How can a small protein grip a surface where hydrophobic side chains lie among both acidic and basic ones? It must cover the greasy patches while giving nearby charges suitable partners. That is the problem a bacterial polymerase nucleotidyl transferase domain-containing protein poses for this 71-residue minibinder.

Target: MVQRIVERFRPVRVILFGSRARGEAGPWSDVDLLVVLEEVANKRQAMVEILRVLNDLPVCKDVVVTTPDEISRRGHVVGDVLRSALREGKVVYERT

Starting binder: SFIEELARRIAELARERGLPPIEPESILEAPRGEEDDDNQLHKVRKYLREAGGPNRLRYLPVFTDALDELN

Predicted structure:
């Protein structure tokens, strides 16, 4: 899963969040991913493209696309999905 | 609004594909009060996972196709 995203989109970071990050997951639990791209022209289109790369996997998925600049601006906002993902998430890939 | 159009298209596609019908109004309630696009879309996806029951995996392609069409 993560390897497909890395190969196709070359993210800065991929963060697993939600039930799997909290250790509450079974083998069929949803997969929630925050995909940090260095820059993105159209976040909705990036989300579509990432979801389609993962489409044949038999689990429910959510993908949130962000950038380092957006994290700086919004990552602390209470109620924001970015803050939730950053606080509870586990980094599963980081570019060196 | 984009989220209203998305909810209508999701409902249409679900019906066309033989999934249990979901009313656009029910989909729209999930992101109610959210101003940010990321938060709105996340809540729509979360609703579809919860409402889909045994069909939850089948609603993901519906969401993706609807988003792609309107984007």
């Amino acid at each position: 899963m993560v390897q497909r995203i890395v190969e196709r989109f070359r993210p800065v970071r991929v963060i697993l969040f939600g039930s799997r990050a909290r250790g509450e997951a079974g083998p069929w639990s949803d997969v929630d991913l925050l995909v940090v791209l260095e820059e993105v022209a159209n976040k909705r289109q990036a989300m579509v493209e990432i979801l389609r790369v993962l489409n044949d996997l038999p689990v429910c998925k959510d993908v949130v696309v962000t950038t380092p600049d957006e994290i700086s601006r919004r990552g602390h906002v209470v109620g924001d999905v970015l803050r939730s993902a950053l606080r509870e998430g586990k980094v599963v890939y980081e570019r060196t | 609004s984009f989220i209203e159009e998305l909810a209508r298209r999701i409902a249409e596609l679900a019906r066309e594909r033989g999934l249990p019908p979901i009313e656009p109004e029910s989909i729209l309630e999930a992101p109610r009060g959210e101003e940010d696009d990321d938060n709105q879309l996340h809540k729509v996806r979360k609703y579809l996972r919860e409402a889909g029951g045994p069909n939850r995996l089948r609603y993901l392609p519906v969401f993706t196709d609807a988003l792609d069409e309107l984007n």

All structures and outcomes here are computed, by predicting each complex and assessing its interface, rather than measured. Each design is built from and compared with the reference, the best binder so far. Swaps are always in the binder, and target residues are marked as such.

## Design 1: Leu57 and Asp65

With proline in place of Leu57 and histidine in place of Asp65, predicted binding is reduced. Leucine rests against target Pro58, Val59 and Cys60, whereas proline only grazes the cysteine. Histidine gives up the salt bridge to target Arg52. Either loss could be responsible.

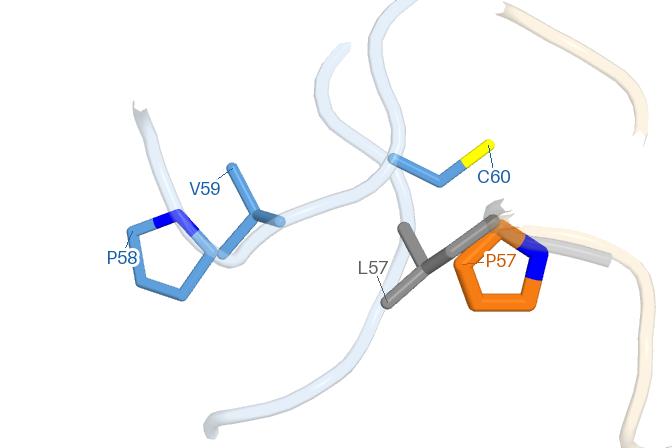
Proline in place of Leu57 near target Pro58, Val59 and Cys60, with the old side chain gray, the new orange and target residues blue. The close-ups each come from a single predicted structure, whose polar contacts are dashed; the text follows the consensus of the predictions, so the two can differ.

## Design 2: Asn39 and Arg56

Methionine in place of Asn39, with glutamine in place of Arg56, scores below the reference. Methionine touches target Val81 but cannot reproduce asparagine's hydrogen bond to its backbone. Neutral glutamine still meets target Cys60 but loses the salt bridge to target Asp30.

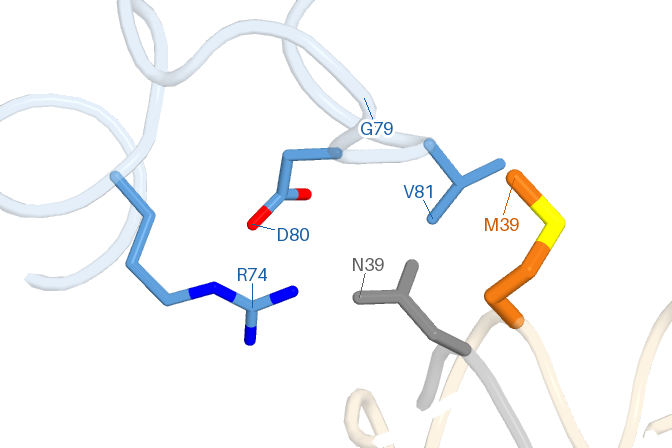
Methionine in place of Asn39, near target Asp80 and Val81.

## Design 3: Leu57

Lysine in place of Leu57 leaves predicted binding essentially unchanged. Lysine leaves target Cys60 but still lies along target Pro58 and Val59, adding a hydrogen bond to that proline's backbone. The exchange seems even, and the starting binder remains the reference.

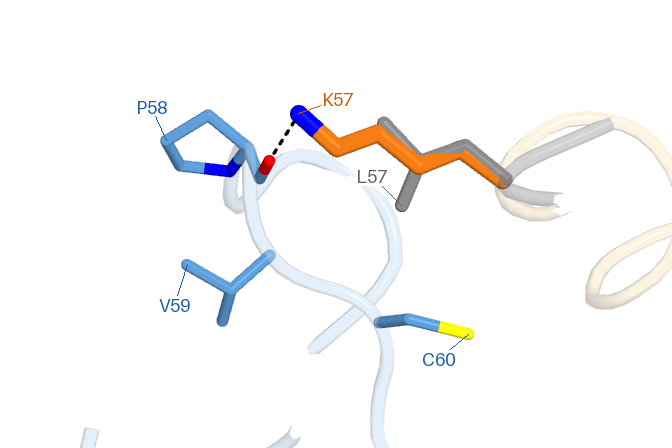
Lysine in place of Leu57, beside target Pro58, Val59 and Cys60.

## Design 4: Leu57 and Leu67

With isoleucine in place of Leu57 and lysine in place of Leu67, predicted affinity decreases sharply. The binder cannot be placed reliably, so the new contacts are unknown. Leu67 normally nestles against target Arg44, Met47 and Val48, plausibly a poor setting for a positive charge.

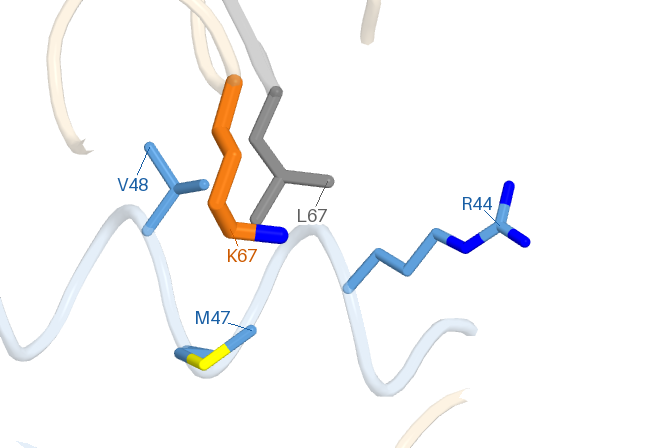
Lysine in place of Leu67, with target Arg44, Met47 and Val48.

## Design 5: Arg45 and Leu57

Tyrosine in place of Arg45 and isoleucine in place of Leu57 have a negative predicted effect. Both retain their partners, including the hydrogen bond from position 45 to the backbone of target Lys61, so their contacts explain little. Removing a positive charge beside target Asp62 may matter, as may Leu41 parting from target Met47.

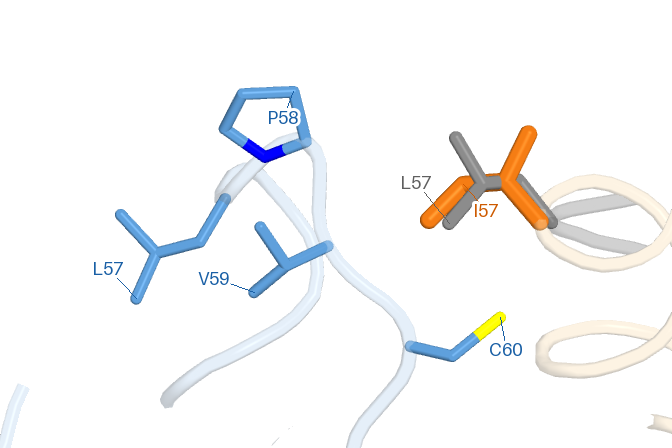
Isoleucine in place of binder Leu57, near target Pro58, Val59 and Cys60.

## Design 6: Asp36

Asparagine in place of Asp36 improves predicted binding. Aspartate forms a salt bridge with target Arg74 but sits near the similarly charged target Asp80. The neutral amide hydrogen-bonds to both, and Asn39 gains a hydrogen bond to the backbone of target Gly79. These bonds and the relief of repulsion probably outweigh the lost bridge. This design becomes the reference.

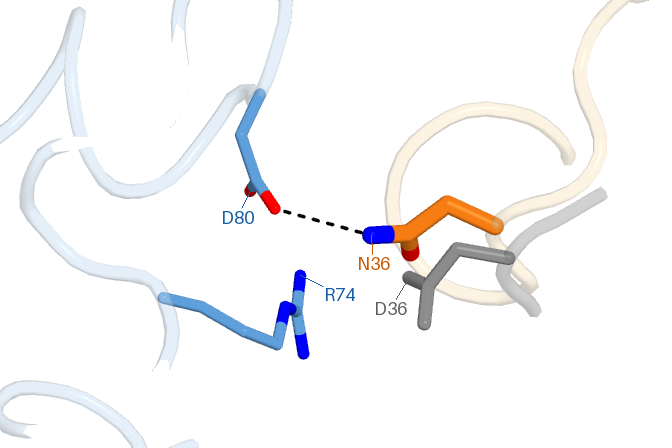
Asparagine in place of Asp36, with target Arg74 and Asp80.

## Design 7: His42 and Asp68

With threonine in place of His42 and leucine in place of Asp68, the design is much less likely to bind, by the model. Histidine fits against target Phe17 and Val81 and hydrogen-bonds to target Asp62, while the smaller threonine hardly reaches the surface. Leucine keeps contact with target Val48 but forfeits a salt bridge to target Arg52.

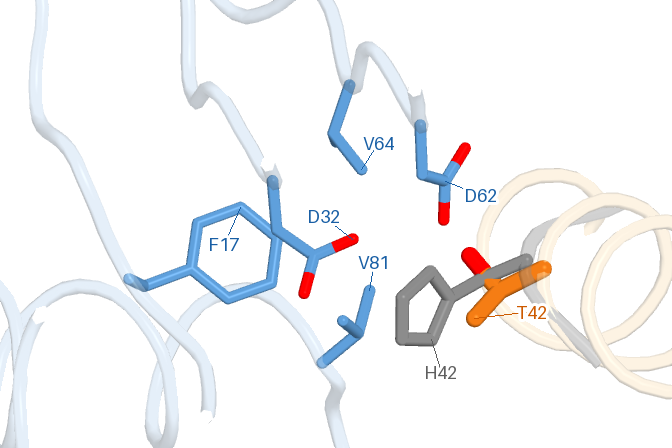
Threonine in place of His42, near target Phe17, Asp62 and Val81.

## Design 8: Glu35 and Arg56

Prolines in place of Glu35 and Arg56 score about level with the reference and are not kept. Position 35 has little target contact either way. Pro56 meets target Trp28 and Cys60 but lacks arginine's salt bridge to target Asp30. New contacts, including Lys46 against that aspartate, may compensate.

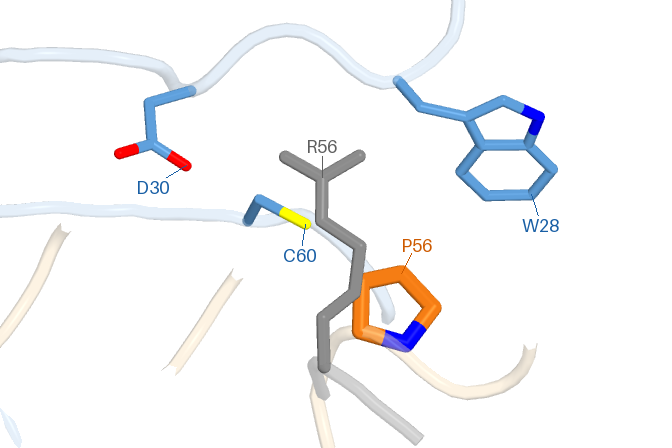
Proline in place of Arg56, with target Trp28, Asp30 and Cys60.

## Design 9: Asp38 and Leu67

Alanine in place of Asp38 and valine in place of Leu67 reduce predicted binding. Alanine removes salt bridges to target Lys43 and Arg74, and nearby Asn36 loses its hydrogen bonds. The shorter valine still touches target Met47 and Val48 but no longer reaches target Arg44.

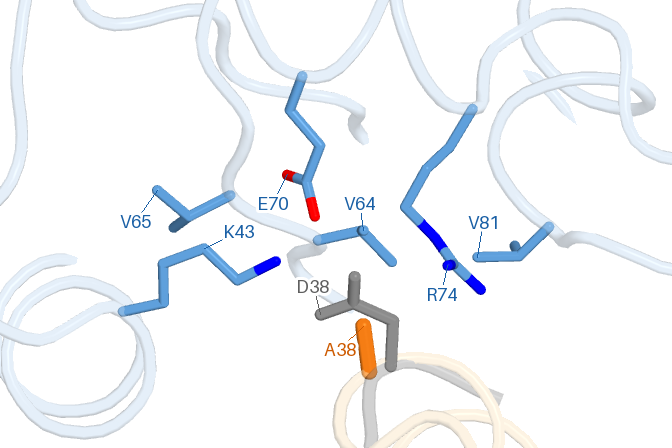
Alanine in place of Asp38, near target Lys43, Glu70 and Arg74.

## Design 10: Phe2 and Asp65

With leucine in place of Phe2 and glutamate in place of Asp65, predicted affinity decreases. Leucine maintains contact with target Arg44, although Asp37 and Leu67 lose theirs. Glutamate fails to preserve the salt bridge to target Arg52, suggesting that geometry matters as well as charge.

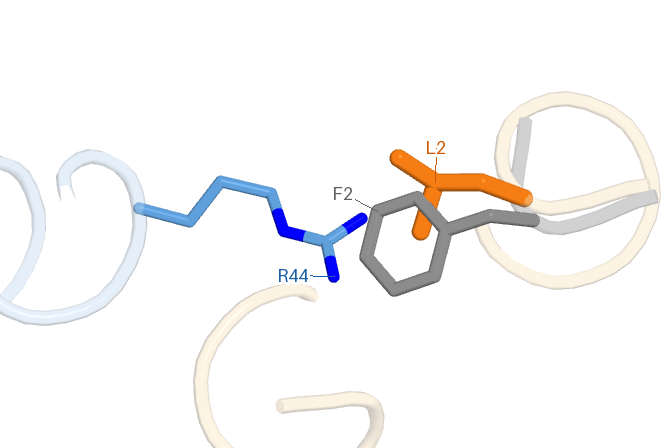
Leucine in place of Phe2, beside target Arg44.

## Design 11: Leu41 and Arg56

Tryptophan in place of Leu41, with methionine in place of Arg56, scores far below the reference. Tryptophan presses on target Arg44 and Met47, which leucine only brushes, but Leu67 loses its contact with target Met47, perhaps through crowding. Met56 lies against target Trp28 and Cys60 without the salt bridge to target Asp30.

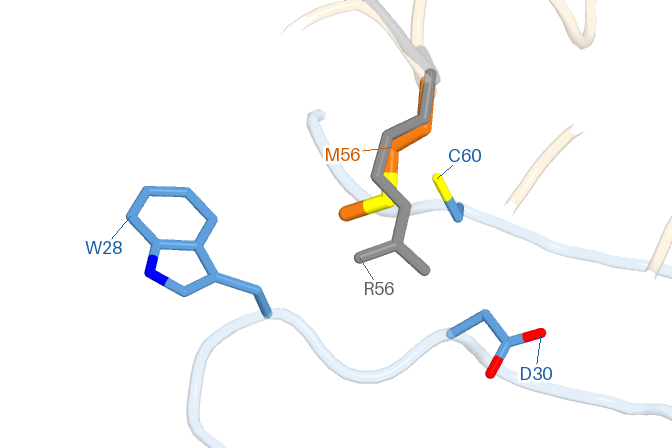
Methionine in place of Arg56, near target Trp28, Asp30 and Cys60.

## Design 12: Thr64

Tryptophan in place of Thr64 has a strongly negative predicted effect. Threonine sits against target Val48 and Arg52, whereas tryptophan meets target Leu51. Contacts also vanish elsewhere, including His42 with target Phe17 and Asn39 with target Gly79. The bulky ring probably shifts how the binder sits.

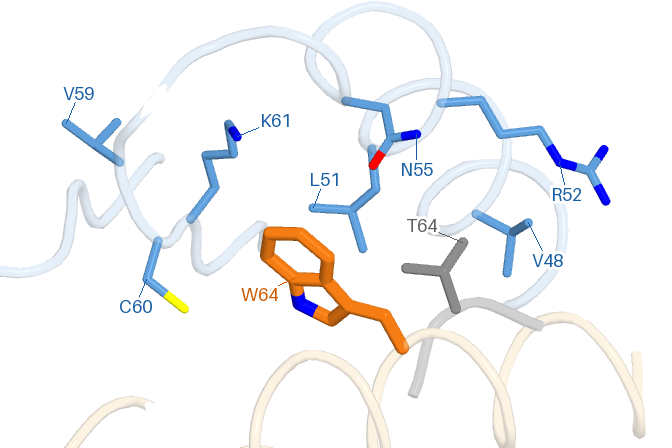
Tryptophan in place of Thr64, with target Val48, Leu51 and Arg52.

## Design 13: Asp38 and Arg45

With valine in place of Asp38 and proline in place of Arg45, predicted binding is greatly reduced. Valine cannot form the salt bridges to target Lys43 and Arg74. Proline loses the bridge to target Asp62 and the hydrogen bond to the backbone of target Lys61, and may also distort its own helix.

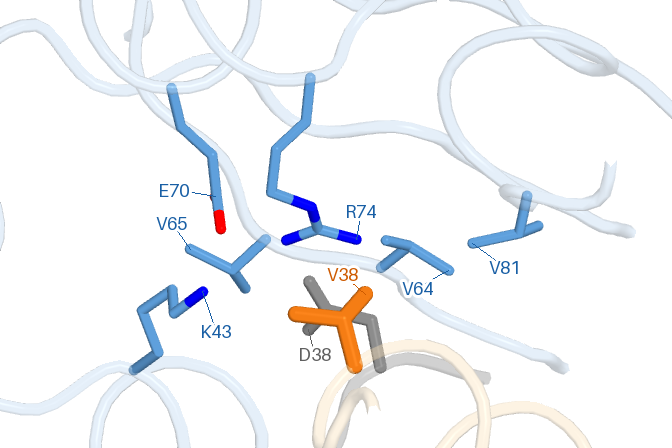
Valine in place of Asp38, near target Lys43 and Arg74.

## Design 14: Arg56 and Pro61

With proline in place of Arg56 and asparagine in place of Pro61, predicted affinity increases, and both swaps enter the reference. Position 56 loses its salt bridge to target Asp30 and Arg49 its bridge to target Asp32, but Lys46 now pairs with both acids. Asn61, like proline, only skims target Asn55. Since Pro56 brings no net gain in design 8, removing proline from the binder's fourth helix may be what helps, though that swap is not tested alone.

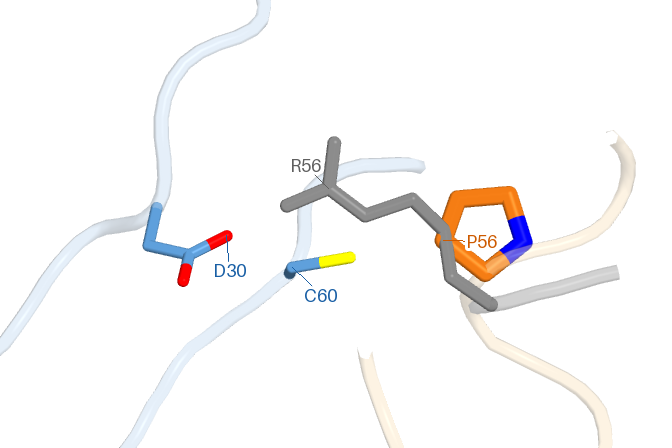
Proline in place of Arg56, beside target Asp30 and Cys60.

## Design 15: Asp37 and Asn71

Glutamate in place of Asp37, with glutamine in place of Asn71, scores above the reference and replaces it. Each side chain grows by one carbon. Glu37 keeps the salt bridge to target Arg44, and Gln71 the hydrogen bond to target Asn42. His42 gains packing against target Asp62, but the contacts do not clearly explain the improvement.

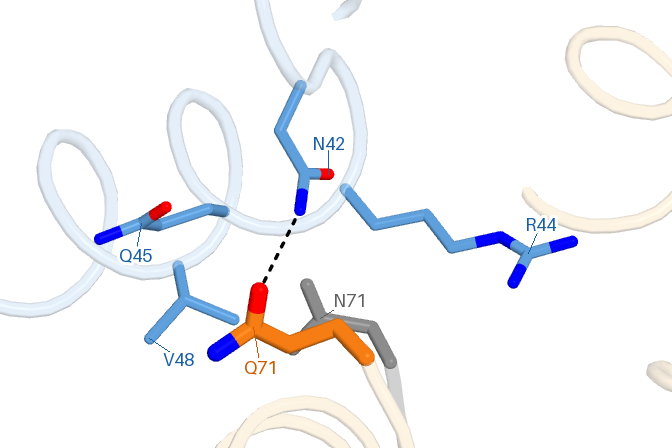
Glutamine in place of Asn71, with target Asn42, Arg44 and Gln45.

## Design 16: Thr64

Isoleucine in place of Thr64 leaves predicted binding about the same and is not kept. It retains contact with target Arg52 and adds target Leu51, while Arg45 loses that leucine and its salt bridge to target Asp62. Gains and losses appear to cancel.

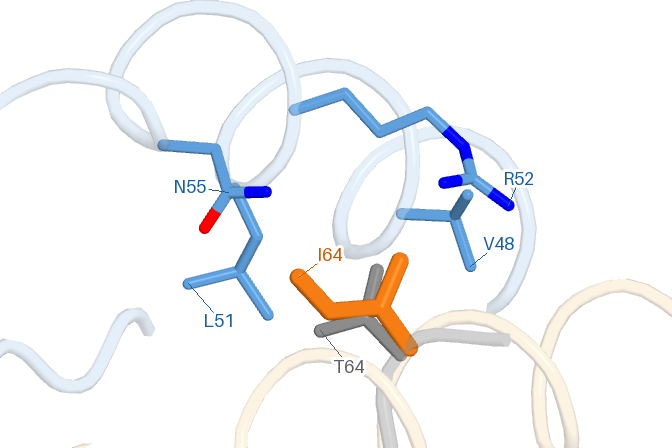
Isoleucine in place of Thr64, near target Leu51 and Arg52.

## What the predictions favor

Design 15 is the best overall, scoring far above the start with a confidently predicted interface. It carries the new residues Asn36, Glu37, Pro56, Asn61 and Gln71.

Final binder: SFIEELARRIAELARERGLPPIEPESILEAPRGEENEDNQLHKVRKYLREAGGPNPLRYLNVFTDALDELQ

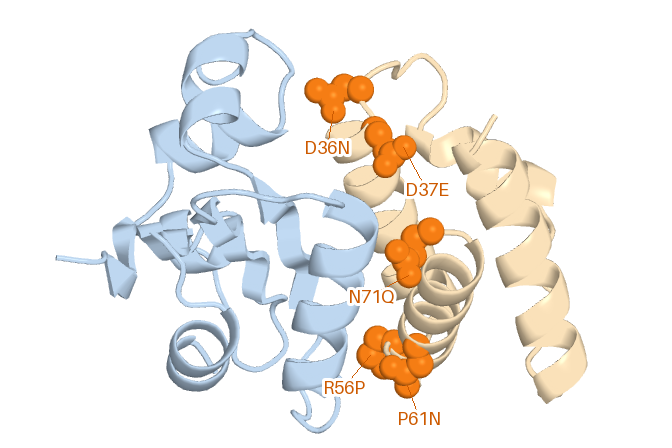
The final complex, with the target pale blue, the binder pale orange and side chains that differ from the start as orange spheres.

The predictions favor an interface carried by two binder helices, although paired swaps leave many individual roles inferred. The third helix supplies acids at 37 and 38 for target Arg44, Lys43 and Arg74, and bases at 45, 46 and 49 for target Asp62, Asp30 and Asp32. Between them, Asn39 hydrogen-bonds to the target backbone and His42 combines ring packing with a hydrogen bond. At loop position 36, which faces both charges, a neutral amide is preferred to an acid.

On the fourth helix, the predictions favor hydrophobic Phe63 and Leu67 against target Met47, aspartates at 65 and 68 for target Arg52, and a modest side chain at 64. Position 57 accepts leucine or lysine. They argue against great bulk at 64 and, less directly, against bulk at 41, positive charge at 67, proline within the contacting helices, and trading well-paired polar groups for hydrophobic ones.